# Fitting a minibinder to a four helix bundle

The starting design is a 66-residue minibinder that rests its first two helices, and the loop between them, against a four helix bundle protein from an Elusimicrobiota bacterium. Structures and outcomes here are computed, not measured, with effects on binding inferred from how the predicted interfaces score.

Target sequence: MRHEDLEIWKKGYVFALSIYKVTNGFPREETYGLTSQLRRAALSIPLNIAEGSVRSSTKDFLHFLNIAEGSLAESYTLIKMACDLGYLSAEKREDLLNQVRVLHHMLNAFEASIRRKSKL

Starting design: DEDFEFDLEDLLQLAREEGFSFDQFFAMFIFFYLAQNGLSSLTDEEYAELRKEYREVFEKAQREAQ

Structure prediction before any mutation:
């Protein structure tokens, strides 16, 4: 477990918290629909970072990071849908999508770093 | 400004709601533990001790939720 793992995990966890907070305002009709789907996608990000980081194999770690990236992409799509449906203000959408962009850059940089170290 | 304090009961509740395995719960717990204590790593012995202790905690919480 390394300091880089912790920094990316913290960003992922903060993003997931942001999703839980904004989805509290979603209509009750979405409880088992969009609310559940978005919360699951967002939570999957820090969960997979954590699970991959405790694995001993670099191949397994990269696999979990790839799952986290897929969940980030899903979150992006669901955030846009929530805004199009009128559940999110443009301000909250912008904040969440900015967090998505930051996480995307961090995950890509982290994966590249892991691949370089495994060549050594 | 202290709203991100770790709460074990909240993590256990999240694990129930989302259907975490013990390994998933414990991976998240370790990251909270490190962040809260200002640590960057654990020794293998420290990790094993925490894993043994929190397996009992997790299993007890799962039984009580039924």
């Amino acid at each position: 477990m390394r300091h880089e793992d912790l920094e990316i995990w913290k960003k992922g966890y903060v993003f997931a918290l942001s999703i839980y907070k904004v989805t509290n305002g979603f209509p009750r009709e979405e409880t088992y629909g969009l609310t559940s789907q978005l919360r699951r996608a967002a939570l999957s990000i820090p969960l997979n970072i954590a699970e991959g980081s405790v694995r001993s194999s670099t191949k397994d770690f990269l696999h979990f990071l790839n799952i986290a990236e897929g969940s980030l992409a899903e979150s992006y799509t669901l955030i846009k849908m929530a805004c199009d449906l009128g559940y999110l203000s443009a301000e909250k959408r912008e904040d969440l999508l900015n967090q998505v962009r930051v996480l995307h850059h961090m995950l890509n940089a982290f994966e590249a770093s892991i691949r370089r170290k495994s060549k050594l | 400004d202290e709203d991100f304090e770790f709460d074990l009961e909240d993590l256990l509740q999240l694990a129930r709601e989302e259907g975490f395995s013990f390994d998933q719960f414990f991976a998240m717990f370790i990251f909270f533990y490190l962040a809260q204590n200002g640590l960057s790593s654990l020794t293998d012995e420290e990790y094993a001790e925490l894993r043994k202790e929190y397996r009992e905690v997790f299993e007890k919480a799962q039984r009580e939720a039924q």

In binder helix 1, Leu14 and Glu18 lie against target Leu43, and Glu18 hydrogen bonds to target Tyr20. Phe20, in the binder's loop, covers target Leu43 and Leu47. Binder helix 2 sets Gln24 on target Leu47, Ala27 on target Ala50 and Glu51, and its own Met28, Phe31 and Phe32 around target Trp9. Each mutant is compared with the parent sequence, meaning the best design up to that point.

## Helix 1 and the surface around target Trp9

With p.Glu18Gln, the modelled interface improves. Glutamine keeps both the hydrogen bond to target Tyr20 and the contact with target Leu43, so the contacts do not explain the gain. A neutral amide may cost less than a carboxylate to shield from water beside a leucine. Gln18 enters the parent sequence.

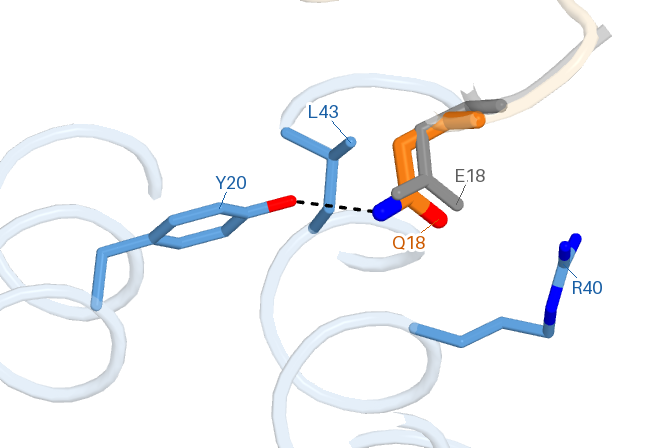
The p.Glu18Gln site, with the old side chain in gray, the new one in orange, and target Tyr20, Arg40 and Leu43 in blue. Dashes in these pictures mark polar contacts in a single prediction; the discussion ignores those that don't recur across predictions.

Predicted affinity falls sharply for p.Phe31Val + p.Glu53Lys. The binder's Phe31 ring spans target Asp5, Leu6, Trp9, Ala50 and Ser53. Valine retains only Trp9 and Ala50 of these and picks up target Met1, while binder Ala35 settles onto target Leu6. Position 53, in binder helix 3, makes no lasting contact with either side chain, so the missing ring is the likelier cause, though it is not isolated here.

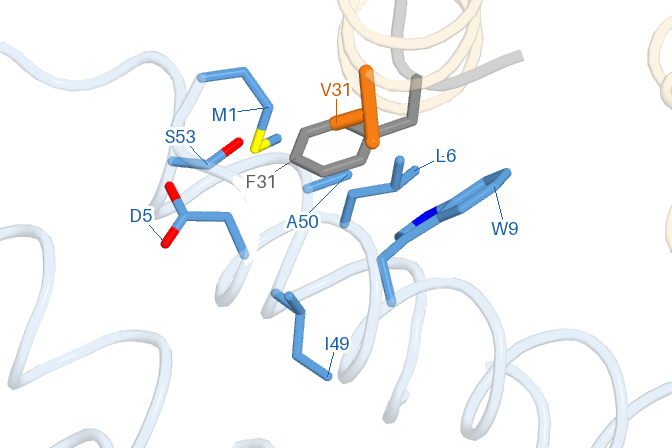
The p.Phe31Val substitution among target Met1, Asp5, Leu6, Trp9, Ala50 and Ser53.

For p.Phe32Tyr, predicted binding is weaker. Phenylalanine lies against target Trp9 and Tyr13, whereas tyrosine only grazes Trp9, and binder Phe6 now meets Tyr13. The added hydroxyl needs water or a hydrogen-bond partner, and may suit this aromatic surface poorly.

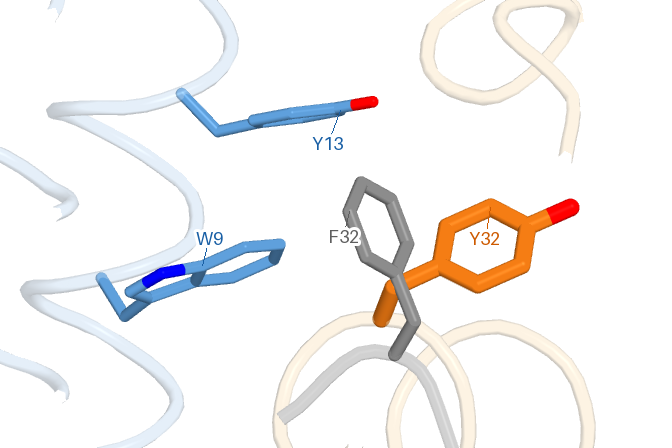
The p.Phe32Tyr substitution beside target Trp9 and Tyr13.

## Around target Leu43, Leu47 and Ala50

The mutant p.Gln24Arg + p.Ala35Met is expected to reduce affinity greatly. In the parent sequence, Gln24 rests on target Leu47 and Ala35 brushes target Leu6 and Lys10. With both helix 2 side chains enlarged, the binder cannot be placed reliably, so there are no new contacts to interpret.

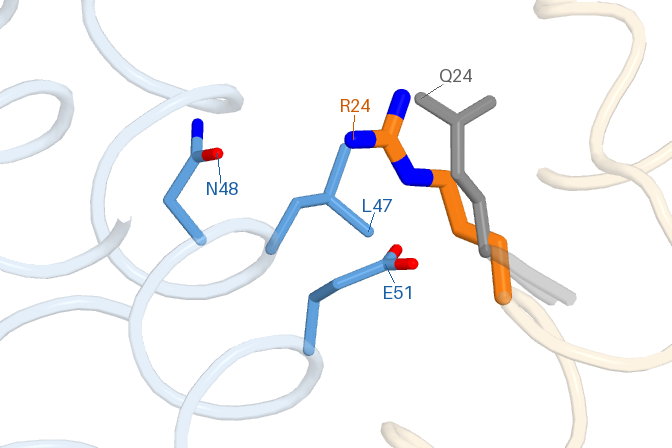
The p.Gln24Arg substitution near target Leu47, Asn48 and Glu51.

With p.Phe20Tyr + p.Gln24Leu, predicted affinity is much lower. Both original binder residues touch target Leu47; the mutant adds a hydroxyl beside this nonpolar patch and removes a polar amide. Its position on the target is uncertain, and neither substitution can be singled out.

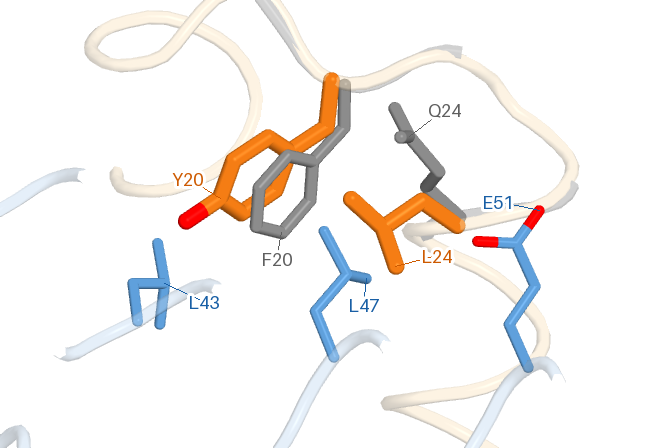
The p.Phe20Tyr + p.Gln24Leu mutant overlaid on the parent's pose, with target Leu43, Leu47 and Glu51.

The single substitution p.Leu14Gln makes predicted binding far weaker. Leucine gives binder helix 1 a hydrophobic contact with target Leu43, and with glutamine no dependable binding arrangement emerges. An amide probably pays a heavy price for leaving water at this spot.

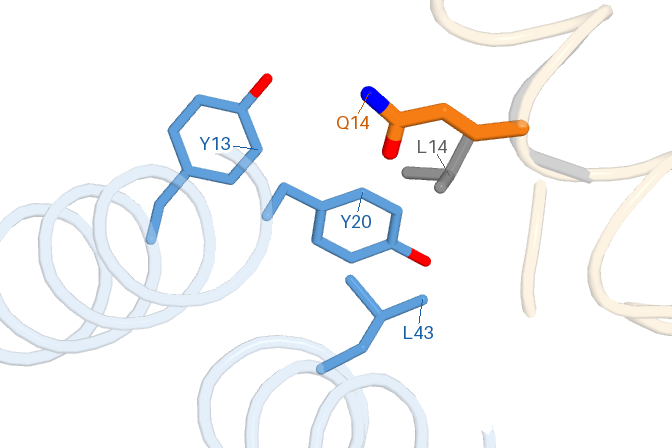
The p.Leu14Gln mutant superimposed on the parent's pose, with target Tyr13, Tyr20 and Leu43.

Under p.Gln18Phe + p.Ala35Phe, the modelled interface deteriorates. Binder Phe18 lies along target Arg40 and Leu43 but cannot hydrogen bond to target Tyr20 as glutamine does. Binder Phe35 presses on target Lys10, which alanine only skims, and binder Ala27 loses target Glu51. The added packing may not repay the lost hydrogen bond, though either ring could be responsible.

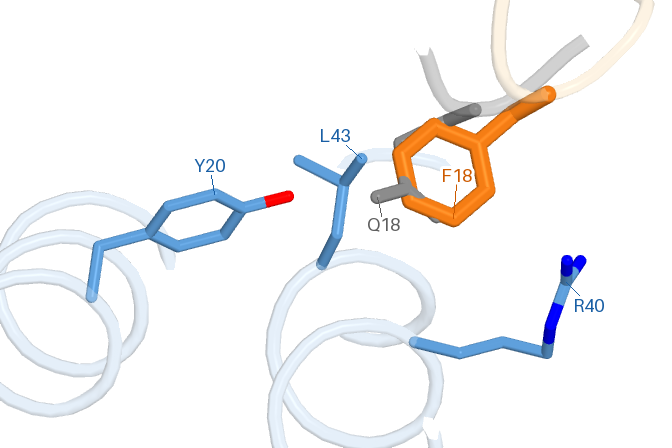
The p.Gln18Phe substitution with target Tyr20, Arg40 and Leu43.

For p.Ala27Pro, predicted affinity falls steeply. The binder's alanine sits against target Ala50 and Glu51, while the proline mutant has no trustworthy placement. Proline lacks the backbone NH needed for helical hydrogen bonding and plausibly distorts helix 2. The parent sequence still carries only p.Glu18Gln.

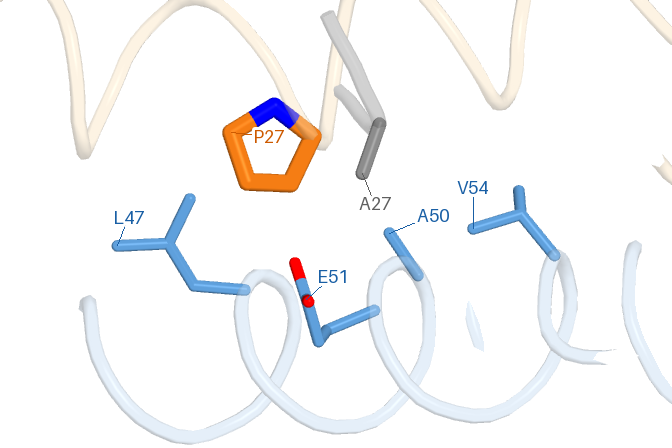
The p.Ala27Pro substitution facing target Leu47, Ala50, Glu51 and Val54.

## The contact face of helix 2

Predicted affinity rises with p.Phe32Met. Methionine keeps the contact with target Tyr13 and gives up the one with target Trp9. Elsewhere, binder Leu14 gains target Tyr13 and binder Ala27 loses target Glu51. A flexible side chain without tyrosine's hydroxyl may let both helices settle around Tyr13. Met32 is carried forward.

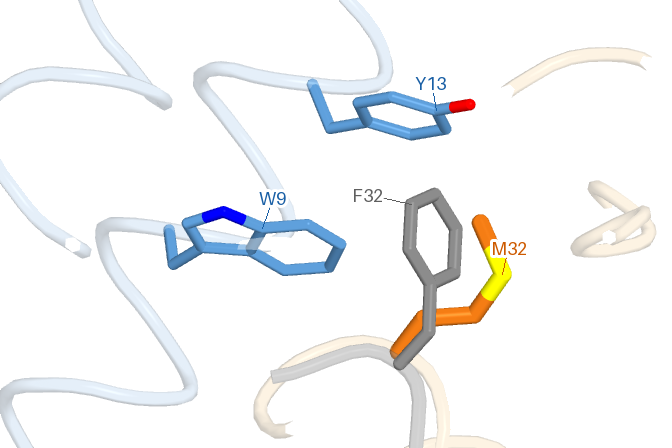
The p.Phe32Met substitution next to target Trp9 and Tyr13.

With p.Met32Lys + p.Ser40Leu, the modelled interface deteriorates badly. Where methionine rests on target Tyr13, lysine makes only glancing contact with it and with target Trp9. In a binder loop, Leu40 reaches target His3, replacing serine's faint touch on target Met1. Binder Leu14 loses target Tyr13, and binder Gln24 loses target Glu51. A charge at position 32 may be unwelcome, much as the hydroxyl seems to be, but Leu40 could also contribute.

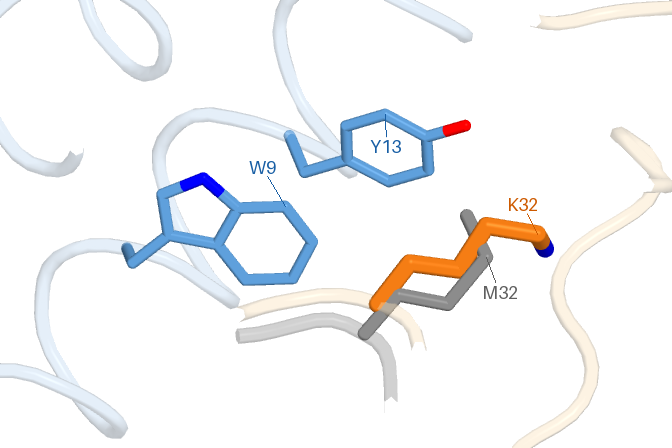
The p.Met32Lys substitution with target Trp9 and Tyr13.

Predicted binding is much weaker for p.Leu11Gln + p.Phe31Leu. In the parent sequence, Leu11 of helix 1 only just reaches target Tyr13, while Phe31 fills the broad site around target Trp9 and Ala50. The mutant has no reliable pose. Losing the ring is a reasonable suspect, although the polar residue at position 11 cannot be excluded.

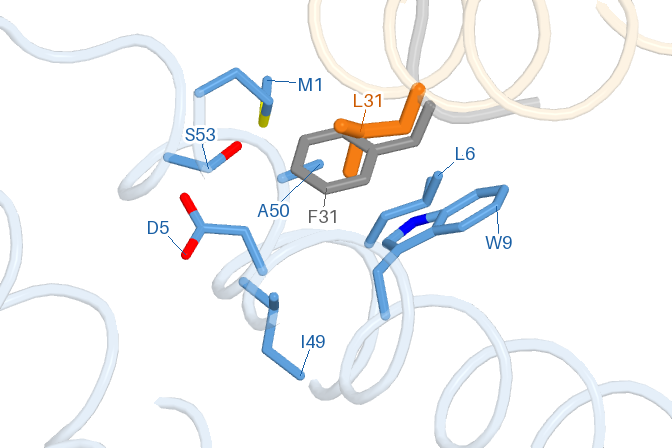
The p.Phe31Leu substitution surrounded by target Met1, Asp5, Leu6, Trp9, Ala50 and Ser53.

On its own, p.Gln24Arg is expected to reduce affinity substantially. Arginine stays on target Leu47 and turns glutamine's hydrogen bond with target Glu51 into a salt bridge. However, binder Leu14 loses target Tyr13 and Tyr20, and binder Gln18 loses its hydrogen bond to that same Tyr20. The longer side chain may shift the binder, buying an attractive local charge pair at the expense of helix 1. Gln24 stays.

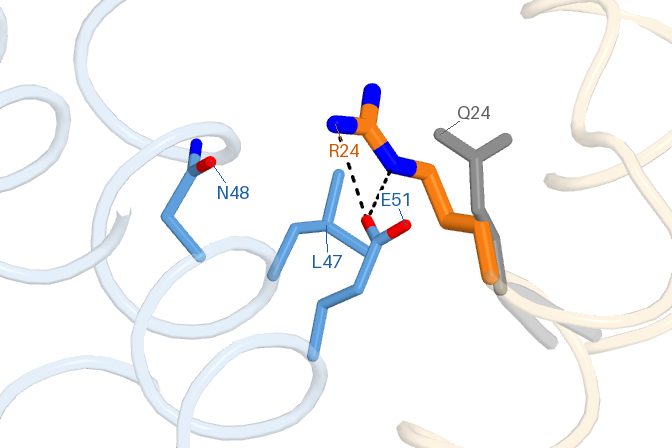
The lone p.Gln24Arg substitution beside target Leu47, Asn48 and Glu51.

## The nonpolar surface beneath both helices and the loop

For p.Leu14Met + p.Phe20Leu, predicted affinity is higher. Binder Met14 keeps leucine's contacts with target Tyr13, Tyr20 and Leu43 and extends to target Leu17. Binder Leu20 sits more lightly than phenylalanine on target Leu43 and Leu47. Meanwhile, binder Asp10 gains target Leu17, and binder Glu17 meets target Tyr20 and forms a salt bridge with target Arg39. A longer nonpolar residue at 14 and a smaller one at 20 may together seat helix 1 more closely. Both join the parent sequence.

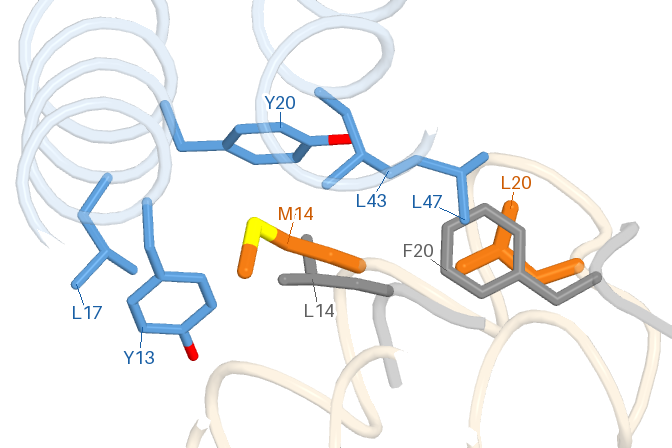
The p.Leu14Met + p.Phe20Leu substitutions against target Tyr13, Leu17, Tyr20, Leu43 and Leu47.

The modelled interface deteriorates severely with p.Phe31Ile. Isoleucine holds target Met1, Trp9 and Ala50 but loses target Asp5, Leu6 and Ser53. Binder Phe4 and Met32 move onto target Trp9, while binder Phe6 leaves target Trp9 and Tyr13 and binder Asp10 leaves target Leu17. This mutant isolates position 31 and agrees with those carrying valine or leucine there: hydrophobicity seems insufficient without the reach of a flat ring.

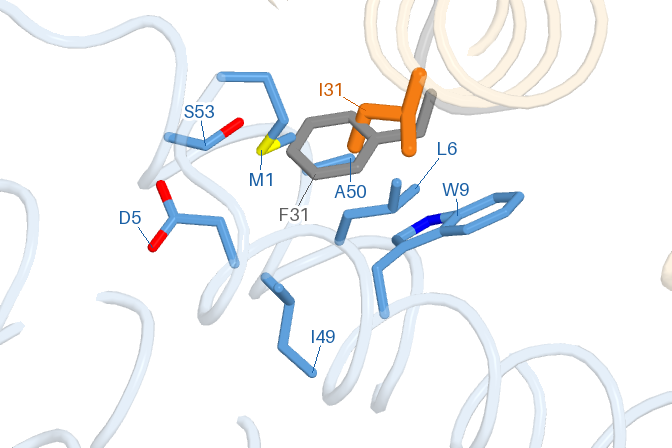
The p.Phe31Ile substitution amid target Met1, Asp5, Leu6, Trp9, Ala50 and Ser53.

With p.Gln18Met + p.Met28Tyr, predicted affinity is far lower. Binder Met18 keeps target Arg40 and Leu43 and adds target Leu47, but forfeits the hydrogen bond to target Tyr20. Binder Tyr28 touches target Trp9, Tyr13, Pro46 and Leu47, just as methionine does. Nearby contacts rearrange, with binder Met14 losing target Tyr13 and binder Met32 gaining target Trp9, among other shifts. The missing hydrogen bond, a rigid ring in the middle of the interface, or both could account for the result.

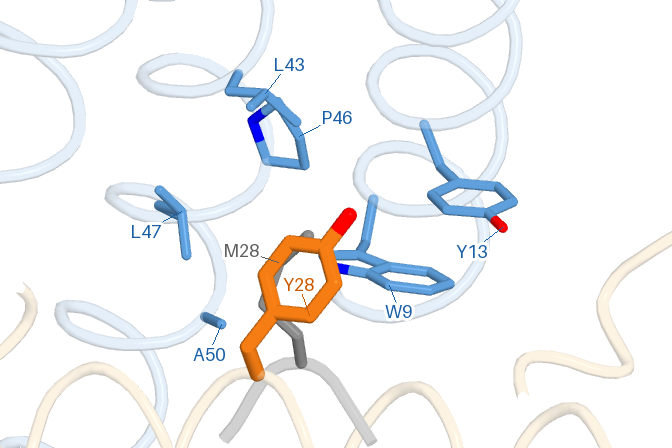
The p.Met28Tyr substitution with target Trp9, Tyr13, Pro46 and Leu47.

## The edges of the interface

Predicted binding is weaker with p.Leu20Gln + p.Ala35Phe. Binder Gln20, like leucine, only skims target Leu43 and Leu47, and binder Phe35 adds target Lys10 to alanine's contact with target Leu6. Binder Leu11 replaces Met32 on target Tyr13, binder Ala27 regains target Glu51, and binder Asp10 loses target Leu17. These exchanges offer no clear explanation, and neither substitution is kept.

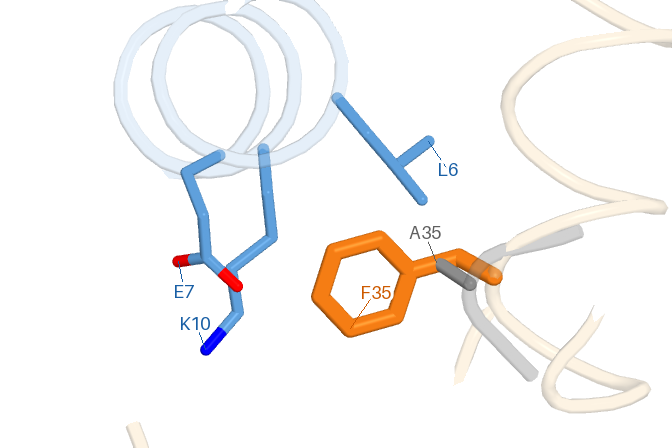
The p.Ala35Phe substitution near target Leu6, Glu7 and Lys10.

The mutant p.Glu17Asp + p.Leu34Arg is expected to enhance affinity. The shorter Asp17 in binder helix 1 gives up the salt bridge with target Arg39, but stays against target Tyr20 and now hydrogen bonds to it. In binder helix 2, Leu34 touches only target Met1, whereas Arg34 forms a salt bridge with target Asp5, hydrogen bonds to the backbone of target Arg2 and lies along target Leu6. Its long stem and charged tip appear well matched to this mixed surface, although the gain belongs to the pair. Both are retained.

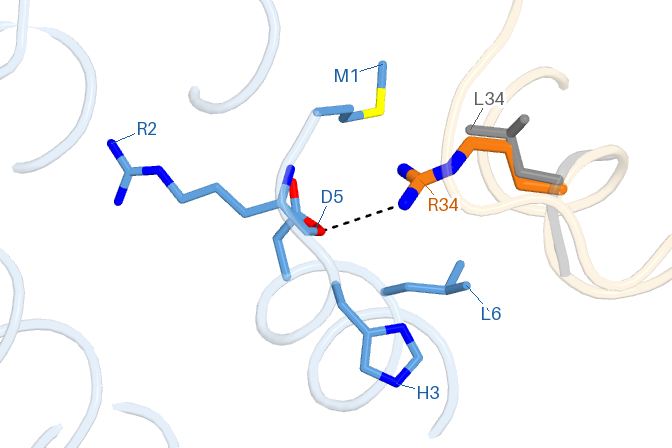
The p.Leu34Arg substitution with target Met1, Arg2, His3, Asp5 and Leu6.

## The interface as a whole

The best design overall is p.Leu14Met + p.Glu17Asp + p.Glu18Gln + p.Phe20Leu + p.Phe32Met + p.Leu34Arg. Its predicted binding is far stronger than that of the starting design, and its interface is modelled with confidence.

Final design: DEDFEFDLEDLLQMARDQGLSFDQFFAMFIFMYRAQNGLSSLTDEEYAELRKEYREVFEKAQREAQ

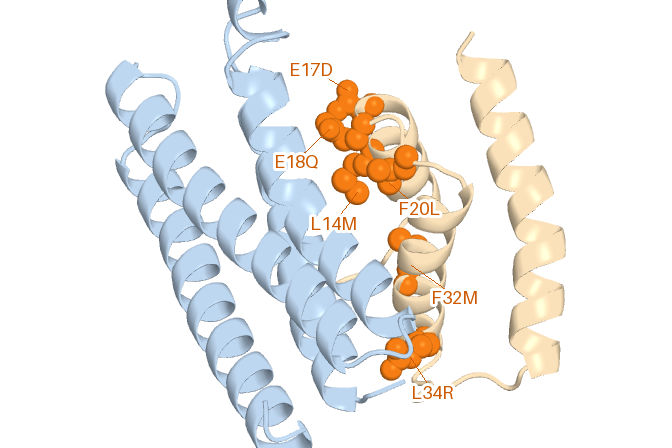
The final complex, with the target in pale blue, the binder in pale orange and side chains that differ from the start as orange spheres.

The predictions favor a nonpolar center on the binder. Phe31 supplies a broad ring between target Leu6, Trp9 and Ala50, and methionines at binder positions 14, 28 and 32 provide flexible packing around target Tyr13. The binder's small, helix-friendly Ala27 faces target Ala50, its Leu20 rests on target Leu43, and its Phe4 and Phe6 cover the target helix from Trp9 to Leu17.

Around that center, they favor polar side chains with specific partners: binder Asp17 and neutral Gln18 hydrogen bonding to target Tyr20, and binder Arg34 pairing with target Asp5. Glutamine remains the preferred residue at binder position 24, beside target Leu47. The benefits of Met14 with Leu20, and of Asp17 with Arg34, are supported only as pairs.

The clearest things to avoid in the binder, by these predictions, are a branched aliphatic residue at 31, glutamine at 14, tyrosine at 32, proline at 27 and arginine at 24. Lysine at 32, nonpolar residues at 18, polar groups at 20, tyrosine at 28 and bulky residues at 35 also look unfavorable, but each appears only alongside another substitution.